Substitutions in a minibinder against a ParB/Sulfiredoxin domain-containing protein

Target, a ParB/Sulfiredoxin domain-containing protein from Enterococcus asini: MKLPLKELQPSQLYLSQDKVQKVISWYDSSPMTPIFVRKFANCEGWVITDGHTRAFVASLKGATTIPVQLDEEDYSDAVIKLYEQCIDWCREESISQVSDLATRQLLQKDYQVFWIDRCQKQLS

Starting binder: MDIDLEELNKLGPDAVLFIFRQYFDDDEESEDHIKLKELFYKWKKSGSEEDFKEFEKYWKELLKKQ

Modelled complex:
Amino acid sequence: MKLPLKELQPSQLYLSQDKVQKVISWYDSSPMTPIFVRKFANCEGWVITDGHTRAFVASLKGATTIPVQLDEEDYSDAVIKLYEQCIDWCREESISQVSDLATRQLLQKDYQVFWIDRCQKQLS
Amino acid sequence: MDIDLEELNKLGPDAVLFIFRQYFDDDEESEDHIKLKELFYKWKKSGSEEDFKEFEKYWKELLKKQ
Repeated sequence: MKLPLKELQPSQLYLSQDKVQKVISWYDSSPMTPIFVRKFANCEGWVITDGHTRAFVASLKGATTIPVQLDEEDYSDAVIKLYEQCIDWCREESISQVSDLATRQLLQKDYQVFWIDRCQKQLS
Repeated sequence: MDIDLEELNKLGPDAVLFIFRQYFDDDEESEDHIKLKELFYKWKKSGSEEDFKEFEKYWKELLKKQ
């Protein structure tokens, strides 16, 4: 199934620059595994739950649609609330599509501190 | 940047999956990432402590390579 990239709501504030470069290195030579999307109560559209880097690179390369698959994981209330918080954080920063992450690429060490640790603290 | 996977696992395997996704882009064809994903889902299916410990050990080995 393919969906328009501009209609997919991100659920993260940053990208890892190292991961972006890795995806760029294979993007033109390998088929892309579909990204995961899911619906949440605080968002009318599809939300990306995994695959932000692939989606971002696809946008850079001029794609208007992207292969997606439904995220069917059996999430607890805690993880559902964390995704909803991530969506709210994106809205607060005016991030409504993956191209909005272009100015939010961090070195891997900063990505771990400013994004991953932030999420882990929210789960605690 | 220490991750306490045992503490995350108290919330369930879905919390571990969330953090796993943030650390590891699963779109790489590297043998290391393929193996880690296989270990995660093996543990999720079995629910056994032995499978969790195998997954946790491999996760920590991969973080040292980064």

All structures and outcomes here are predictions, with no measured affinities behind them.

Trial 1. Q: Binder Leu17 rests against target Glu73, while binder Asp25 grazes target Lys19, Thr53 and Arg54. What do Leu17Arg and Asp25Asn do?
A: The design ranks worse than its parent, the starting binder. Asn25 hydrogen-bonds to target Lys19, but Arg17 hardly reaches Glu73. Lost packing, or lost negative charge beside two basic residues, may be responsible.

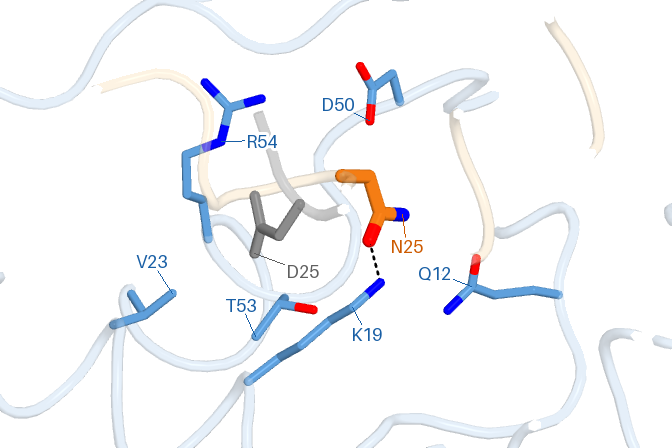
Asp25Asn near target Lys19, Thr53 and Arg54, with the old side chain gray, the new orange and target residues blue. These views use one predicted model apiece and draw its polar contacts as dashes; the discussion ignores those that don't recur across predictions.

Trial 2. Q: Binder Asp14, in helix 2, contacts target Tyr75 and Val79 and hydrogen-bonds to Ser76's side chain and backbone. Binder Glu28 has no steady partner. How do Asp14Ser and Glu28Leu fare?
A: They rank about level with the parent. Leu28 stays free, and Ser14 keeps both hydrogen bonds, suggesting that a hydroxyl can replace the carboxylate.

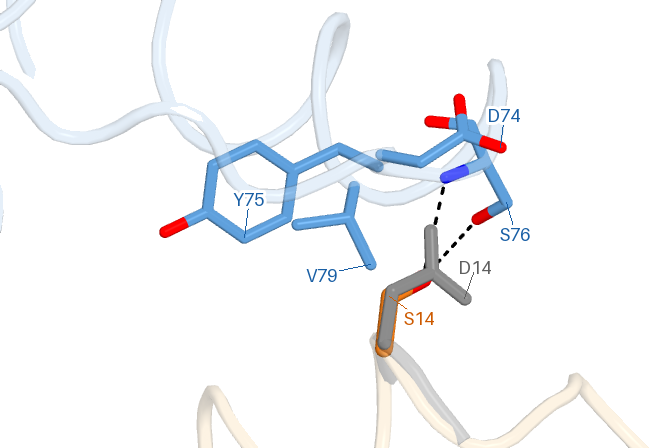
Asp14Ser beside target Tyr75, Ser76 and Val79.

Trial 3. Q: What if Asp2Lys, at a loop position without steady target contact, joins Asp14Ser and Glu28Leu?
A: Predicted affinity is essentially unchanged. Lys2 skims target Gln120 and Leu28 now meets target Trp26, apparently adding little.

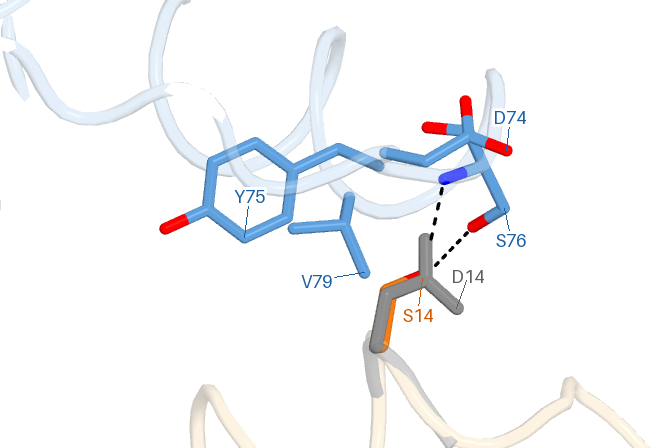
Asp14Ser with target Asp74, Tyr75 and Ser76.

Trial 4. Q: Binder Ala15 grazes target Val79 and Leu123. Binder Gln22 contacts target Ile116, hydrogen-bonds to Trp115, and has backbone hydrogen bonds with Lys19 and Tyr111. What follows from Ala15Trp and Gln22Phe?
A: Predicted affinity decreases. Both rings find packing, Trp15 against target Ala78, Val79 and Leu123, and Phe22 around target Trp115. Position 22 loses its hydrogen bonds, however, which may outweigh the added contact.

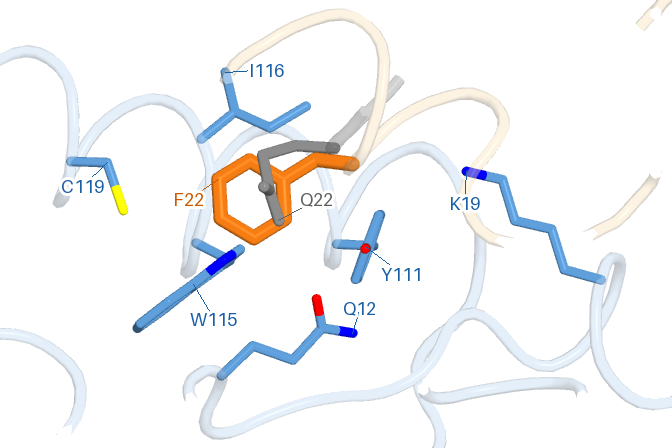
Gln22Phe among target Lys19, Tyr111, Trp115 and Ile116.

Trial 5. Q: Binder Ile3 brushes target Gln120, while binder Glu7 and Glu28 lack steady partners. How do Ile3Val, Glu7Lys and Glu28Pro compare?
A: This design ranks better and becomes the parent. Pro28 lies against target Trp26 and Ser30, and binder Asp25 gains a salt bridge to target Arg54. Val3 and Lys7 make only glancing contacts. Proline may steady the loop, though its effect is not isolated.

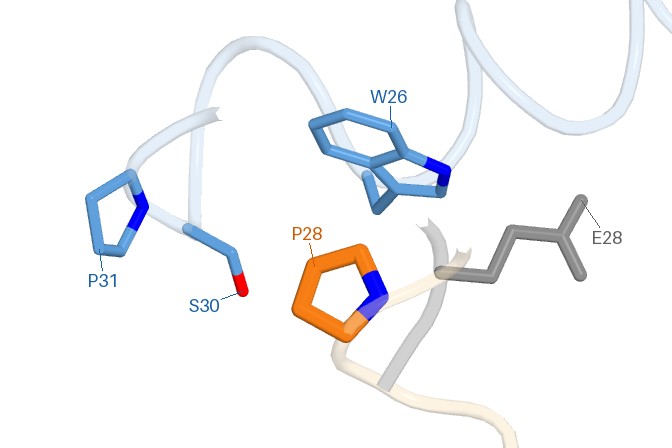
Glu28Pro near target Trp26, Ser30 and Pro31.

Trial 6. Q: Binder Met1 has a backbone hydrogen bond with target Gln112 and contacts Asp117. Binder Lys60, in helix 4, is off the interface. What comes of Met1Gln and Lys60Tyr?
A: A predicted gain, and both are carried forward. Gln1 only grazes Gln112 and Tyr60 has no partner, so their contacts do not explain it. Elsewhere, binder Asp27 gains a salt bridge to target Lys22.

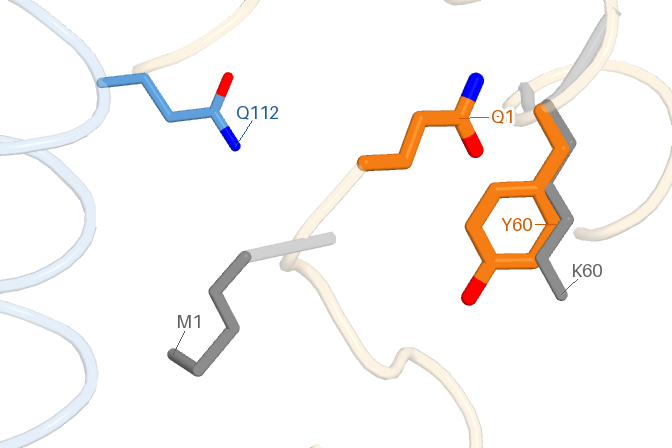
Met1Gln and Lys60Tyr, with target Gln112.

Trial 7. Q: Binder Arg21, in helix 2, forms salt bridges with target Asp50 and Asp71 and hydrogen-bonds to Tyr75. Binder Asp14 holds target Ser76. What happens with Asp14Ala and Arg21Ala?
A: The design scores far below the parent. The alanines retain some packing but none of these polar bonds, the likely cause of the drop.

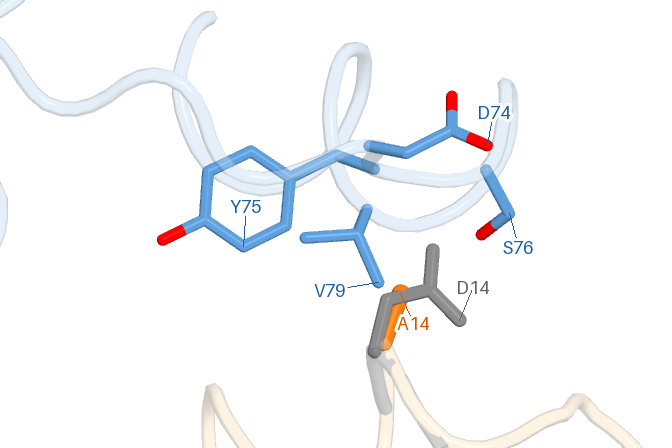
Asp14Ala beside target Tyr75, Ser76 and Val79.

Trial 8. Q: Binder loop residue Asp27 pairs with target Lys22 and hydrogen-bonds to Trp26. How does Asp27Met fare alongside Asp14Ser, next to target Ser76?
A: The pair ranks worse. Ser14 preserves its contacts, while Met27 loses both polar bonds. Since serine was tolerated earlier, removing the loop's carboxylate is the likelier cause.

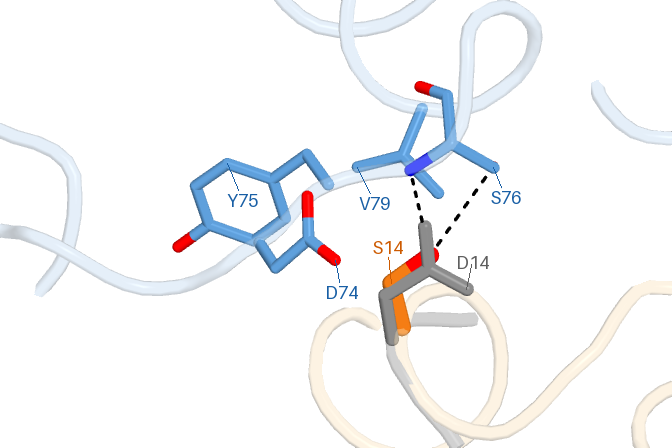
Asp14Ser facing target Tyr75, Ser76 and Val79.

Trial 9. Q: Binder Glu29 contacts target Trp26 and hydrogen-bonds to Ser29 and Ser30. Binder Trp59, in helix 4, has no target partner. What do Glu29Gly and Trp59Phe bring?
A: Predicted affinity increases, making this the parent. Gly29 merely skims target Thr33, and Phe59 remains off the interface. Binder Asp25 trades its salt bridge for hydrogen bonds with target Thr53 and Arg54. Glycine may let the loop resettle, but either substitution could contribute.

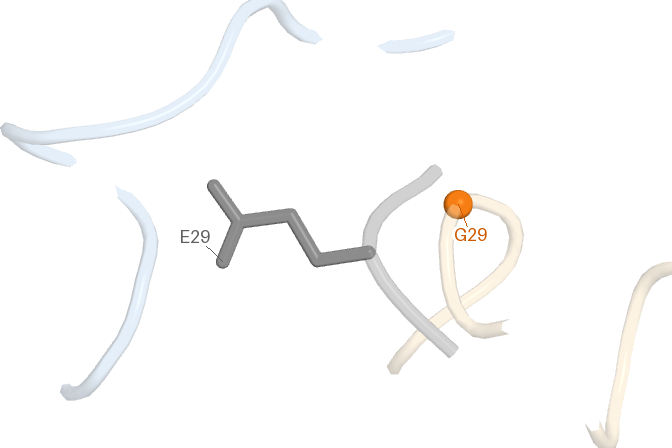
Glu29Gly, with no target residue close enough to draw.

Trial 10. Q: Binder Asp26 lies against target Lys19 and Lys22, while binder His33, in helix 3, lacks steady target contact. What about Asp26Gly and His33Phe?
A: A large predicted loss. Gly26 keeps a backbone hydrogen bond with target Trp26 but leaves both lysines, and Phe33 finds no partner. An acidic side chain probably suits this basic patch.

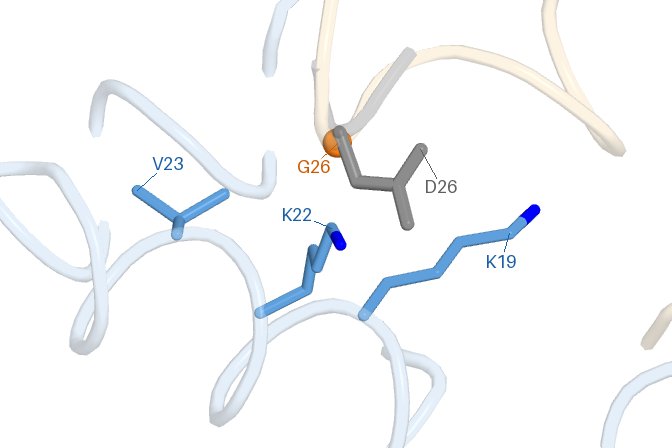
Asp26Gly near target Lys19, Lys22 and Val23.

Trial 11. Q: Binder Lys7 brushes target Ser124, and binder Ile19 rests on target Gln120. Where do Lys7His and Ile19Arg rank?
A: Below the parent. His7 makes only faint contacts. Arg19 adds a hydrogen bond to Gln120, but binder Gln22 loses its bond to target Trp115, possibly a poor exchange.

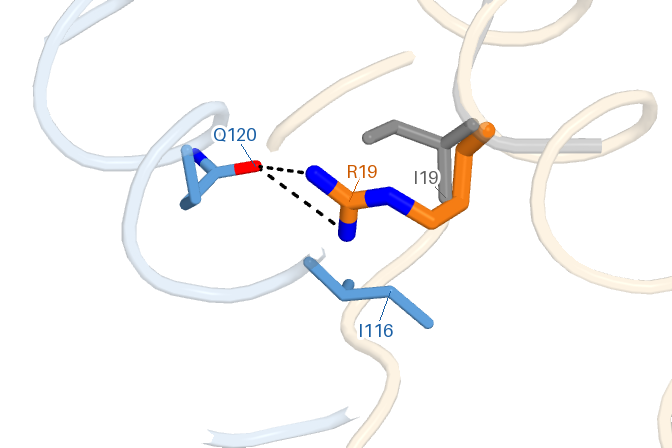
Ile19Arg beside target Ile116 and Gln120.

Trial 12. Q: Binder Lys44, in helix 3, forms a salt bridge with target Glu73. Binder Asp2 grazes target Gln112, as Ala15 does target Val79 and Leu123. What results from Asp2Tyr, Ala15Leu and Lys44Tyr?
A: Predicted affinity decreases sharply. Tyr2 stays marginal, and Tyr44 replaces the salt bridge with a hydrogen bond and packing. Leu15 reaches Val79 and Leu123, while binder Leu11 loses Leu123. Lost charge pairing or crowding could be responsible.

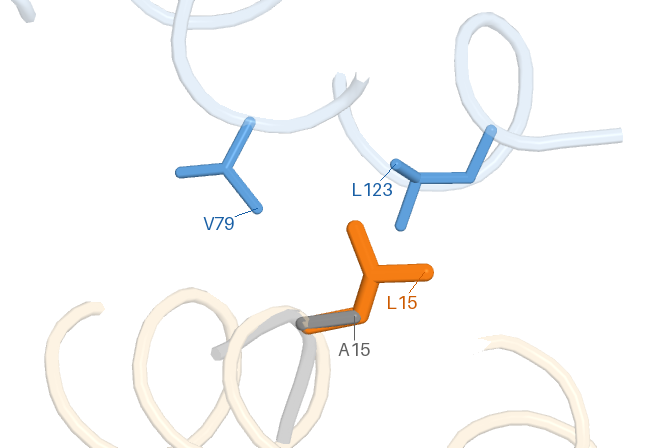
Ala15Leu with target Val79 and Leu123.

Trial 13. Q: Binder Asp4 skims target Gln120, and binder Asp14 bonds twice to target Ser76. How do Asp4Ile and Asp14Glu perform?
A: They rank far worse. Ile4 remains peripheral, while Glu14 loses both bonds and its contact with target Val79. Glutamate keeps the charge but seems too long for this site.

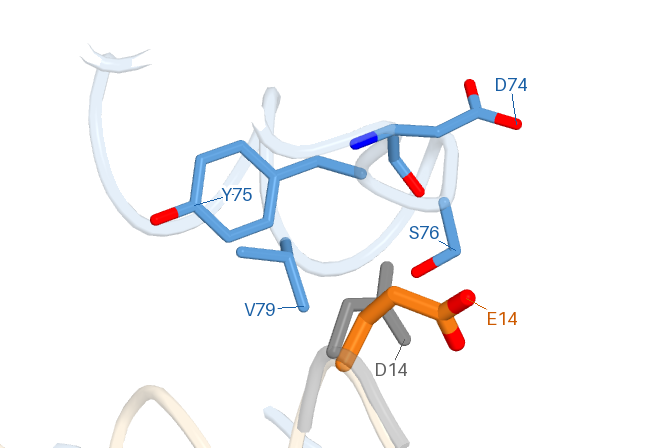
Asp14Glu beside target Tyr75, Ser76 and Val79.

Trial 14. Q: Binder Leu8, in helix 1, lightly touches target Gln120 and Leu123, while binder Asp27 pairs with target Lys22. What do Leu8Tyr and Asp27Ser change?
A: The result is a predicted loss. Tyr8 packs more closely and hydrogen-bonds to Gln120, but Ser27 gives up the salt bridge. As in trial 8, that charge appears useful.

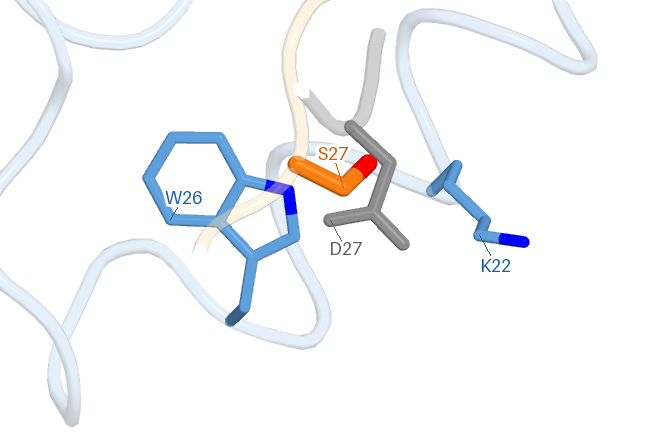
Asp27Ser near target Lys22 and Trp26.

Trial 15. Q: What if Leu8Ile, at that same light contact, accompanies Asp14Ser, next to target Ser76?
A: The ranking barely moves. Ile8 settles against target Gln120, and Ser14 again keeps both hydrogen bonds, which seem to matter more than charge here.

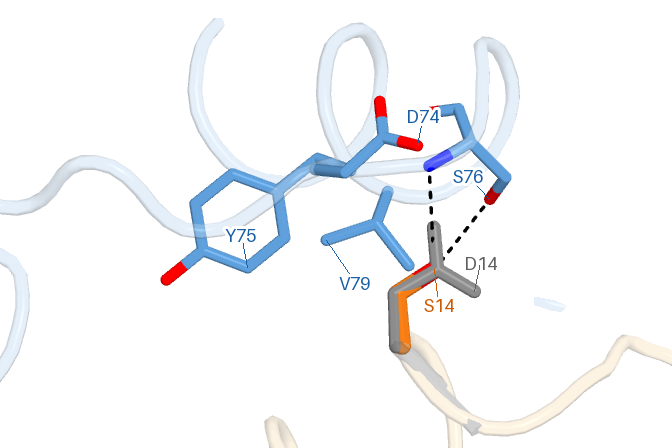
Asp14Ser with target Tyr75, Ser76 and Val79.

Trial 16. Q: Binder Arg21 bridges target Asp50 and Asp71, and binder Asp26 meets target Lys19 and Lys22. What is the effect of Arg21Val and Asp26Leu?
A: The design scores far below the parent. Val21 retains only packing against Asp50, and Leu26 leaves the lysines. Nonpolar side chains probably suit these charged patches poorly, though the two effects cannot be separated.

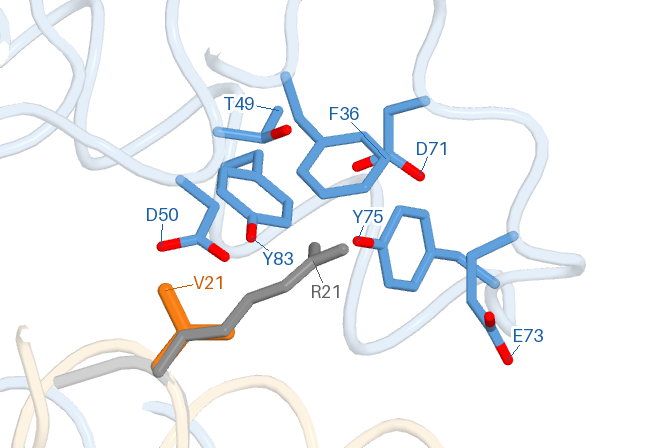
Arg21Val among target Asp50, Asp71 and Tyr75.

Trial 17. Q: Binder Phe18 nestles against target Leu82, Tyr83 and Cys119. Its helix neighbors Leu17 and Gln22 engage target Glu73 and Trp115, respectively. How do Leu17Tyr, Phe18Leu and Gln22Glu fare?
A: They bring a large predicted loss. Tyr17 still meets Glu73, but Leu18 loses Leu82 and Cys119, and Glu22 loses the Trp115 bond despite gaining a salt bridge to target Lys19. Either loss could matter.

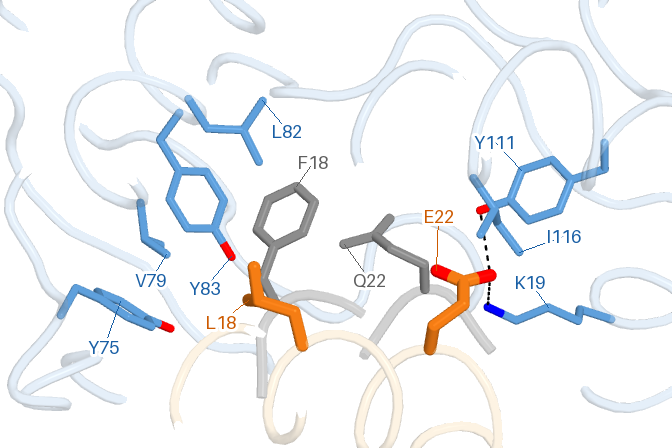
Gln22Glu and Phe18Leu among target Lys19, Leu82, Tyr83 and Tyr111.

Trial 18. Q: Binder Lys7 grazes target Ser124, and binder Phe18 covers the hydrophobic patch just described. What follows from Lys7Ser and Phe18Met?
A: Predicted affinity decreases. Ser7 has no partner, Met18 loses target Cys119, and binder Gln22 loses its bond to target Trp115. The aromatic ring probably fills this site better than methionine or leucine.

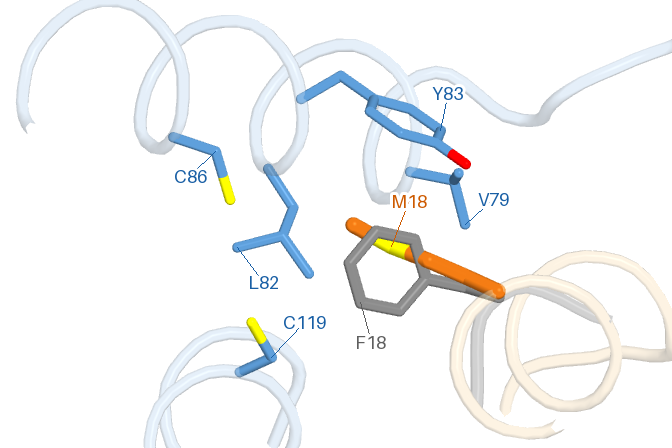
Phe18Met among target Leu82, Tyr83 and Cys119.

The best design comes from trial 9 and ranks far better than the start. It carries Met1Gln, Ile3Val, Glu7Lys, Glu28Pro, Glu29Gly, Trp59Phe and Lys60Tyr.

Final binder: QDVDLEKLNKLGPDAVLFIFRQYFDDDPGSEDHIKLKELFYKWKKSGSEEDFKEFEKYFYELLKKQ

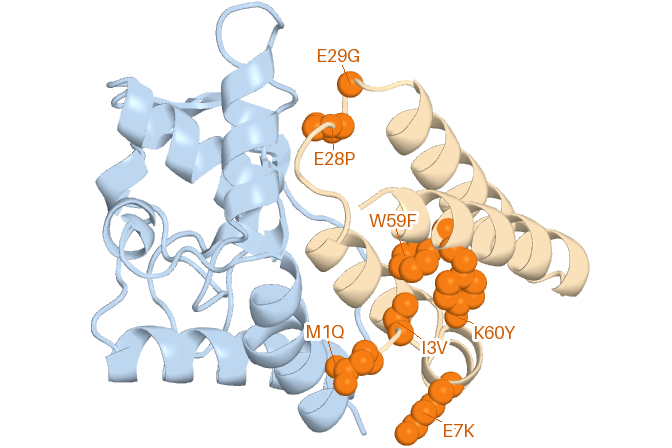
The final complex, with the target pale blue, the binder pale orange and side chains that differ from the start as orange spheres.

The predictions favor an interface built on binder helix 2, although every trial combined substitutions, so individual roles are inferred. Position 14 needs a short hydrogen-bonding side chain, aspartate or serine, for target Ser76. Binder Phe18 suits the hydrophobic patch, Arg21 matches target Asp50 and Asp71, and Gln22 bonds to target Trp115. From helix 3, Lys44 complements target Glu73.

In the binder loop, the predictions favor aspartates at 25 to 27, near target Lys19, Lys22 and Arg54, followed by proline and glycine. They disfavor removing these charges, lengthening residue 14, replacing the ring at 18, or trading established polar bonds for hydrophobic bulk.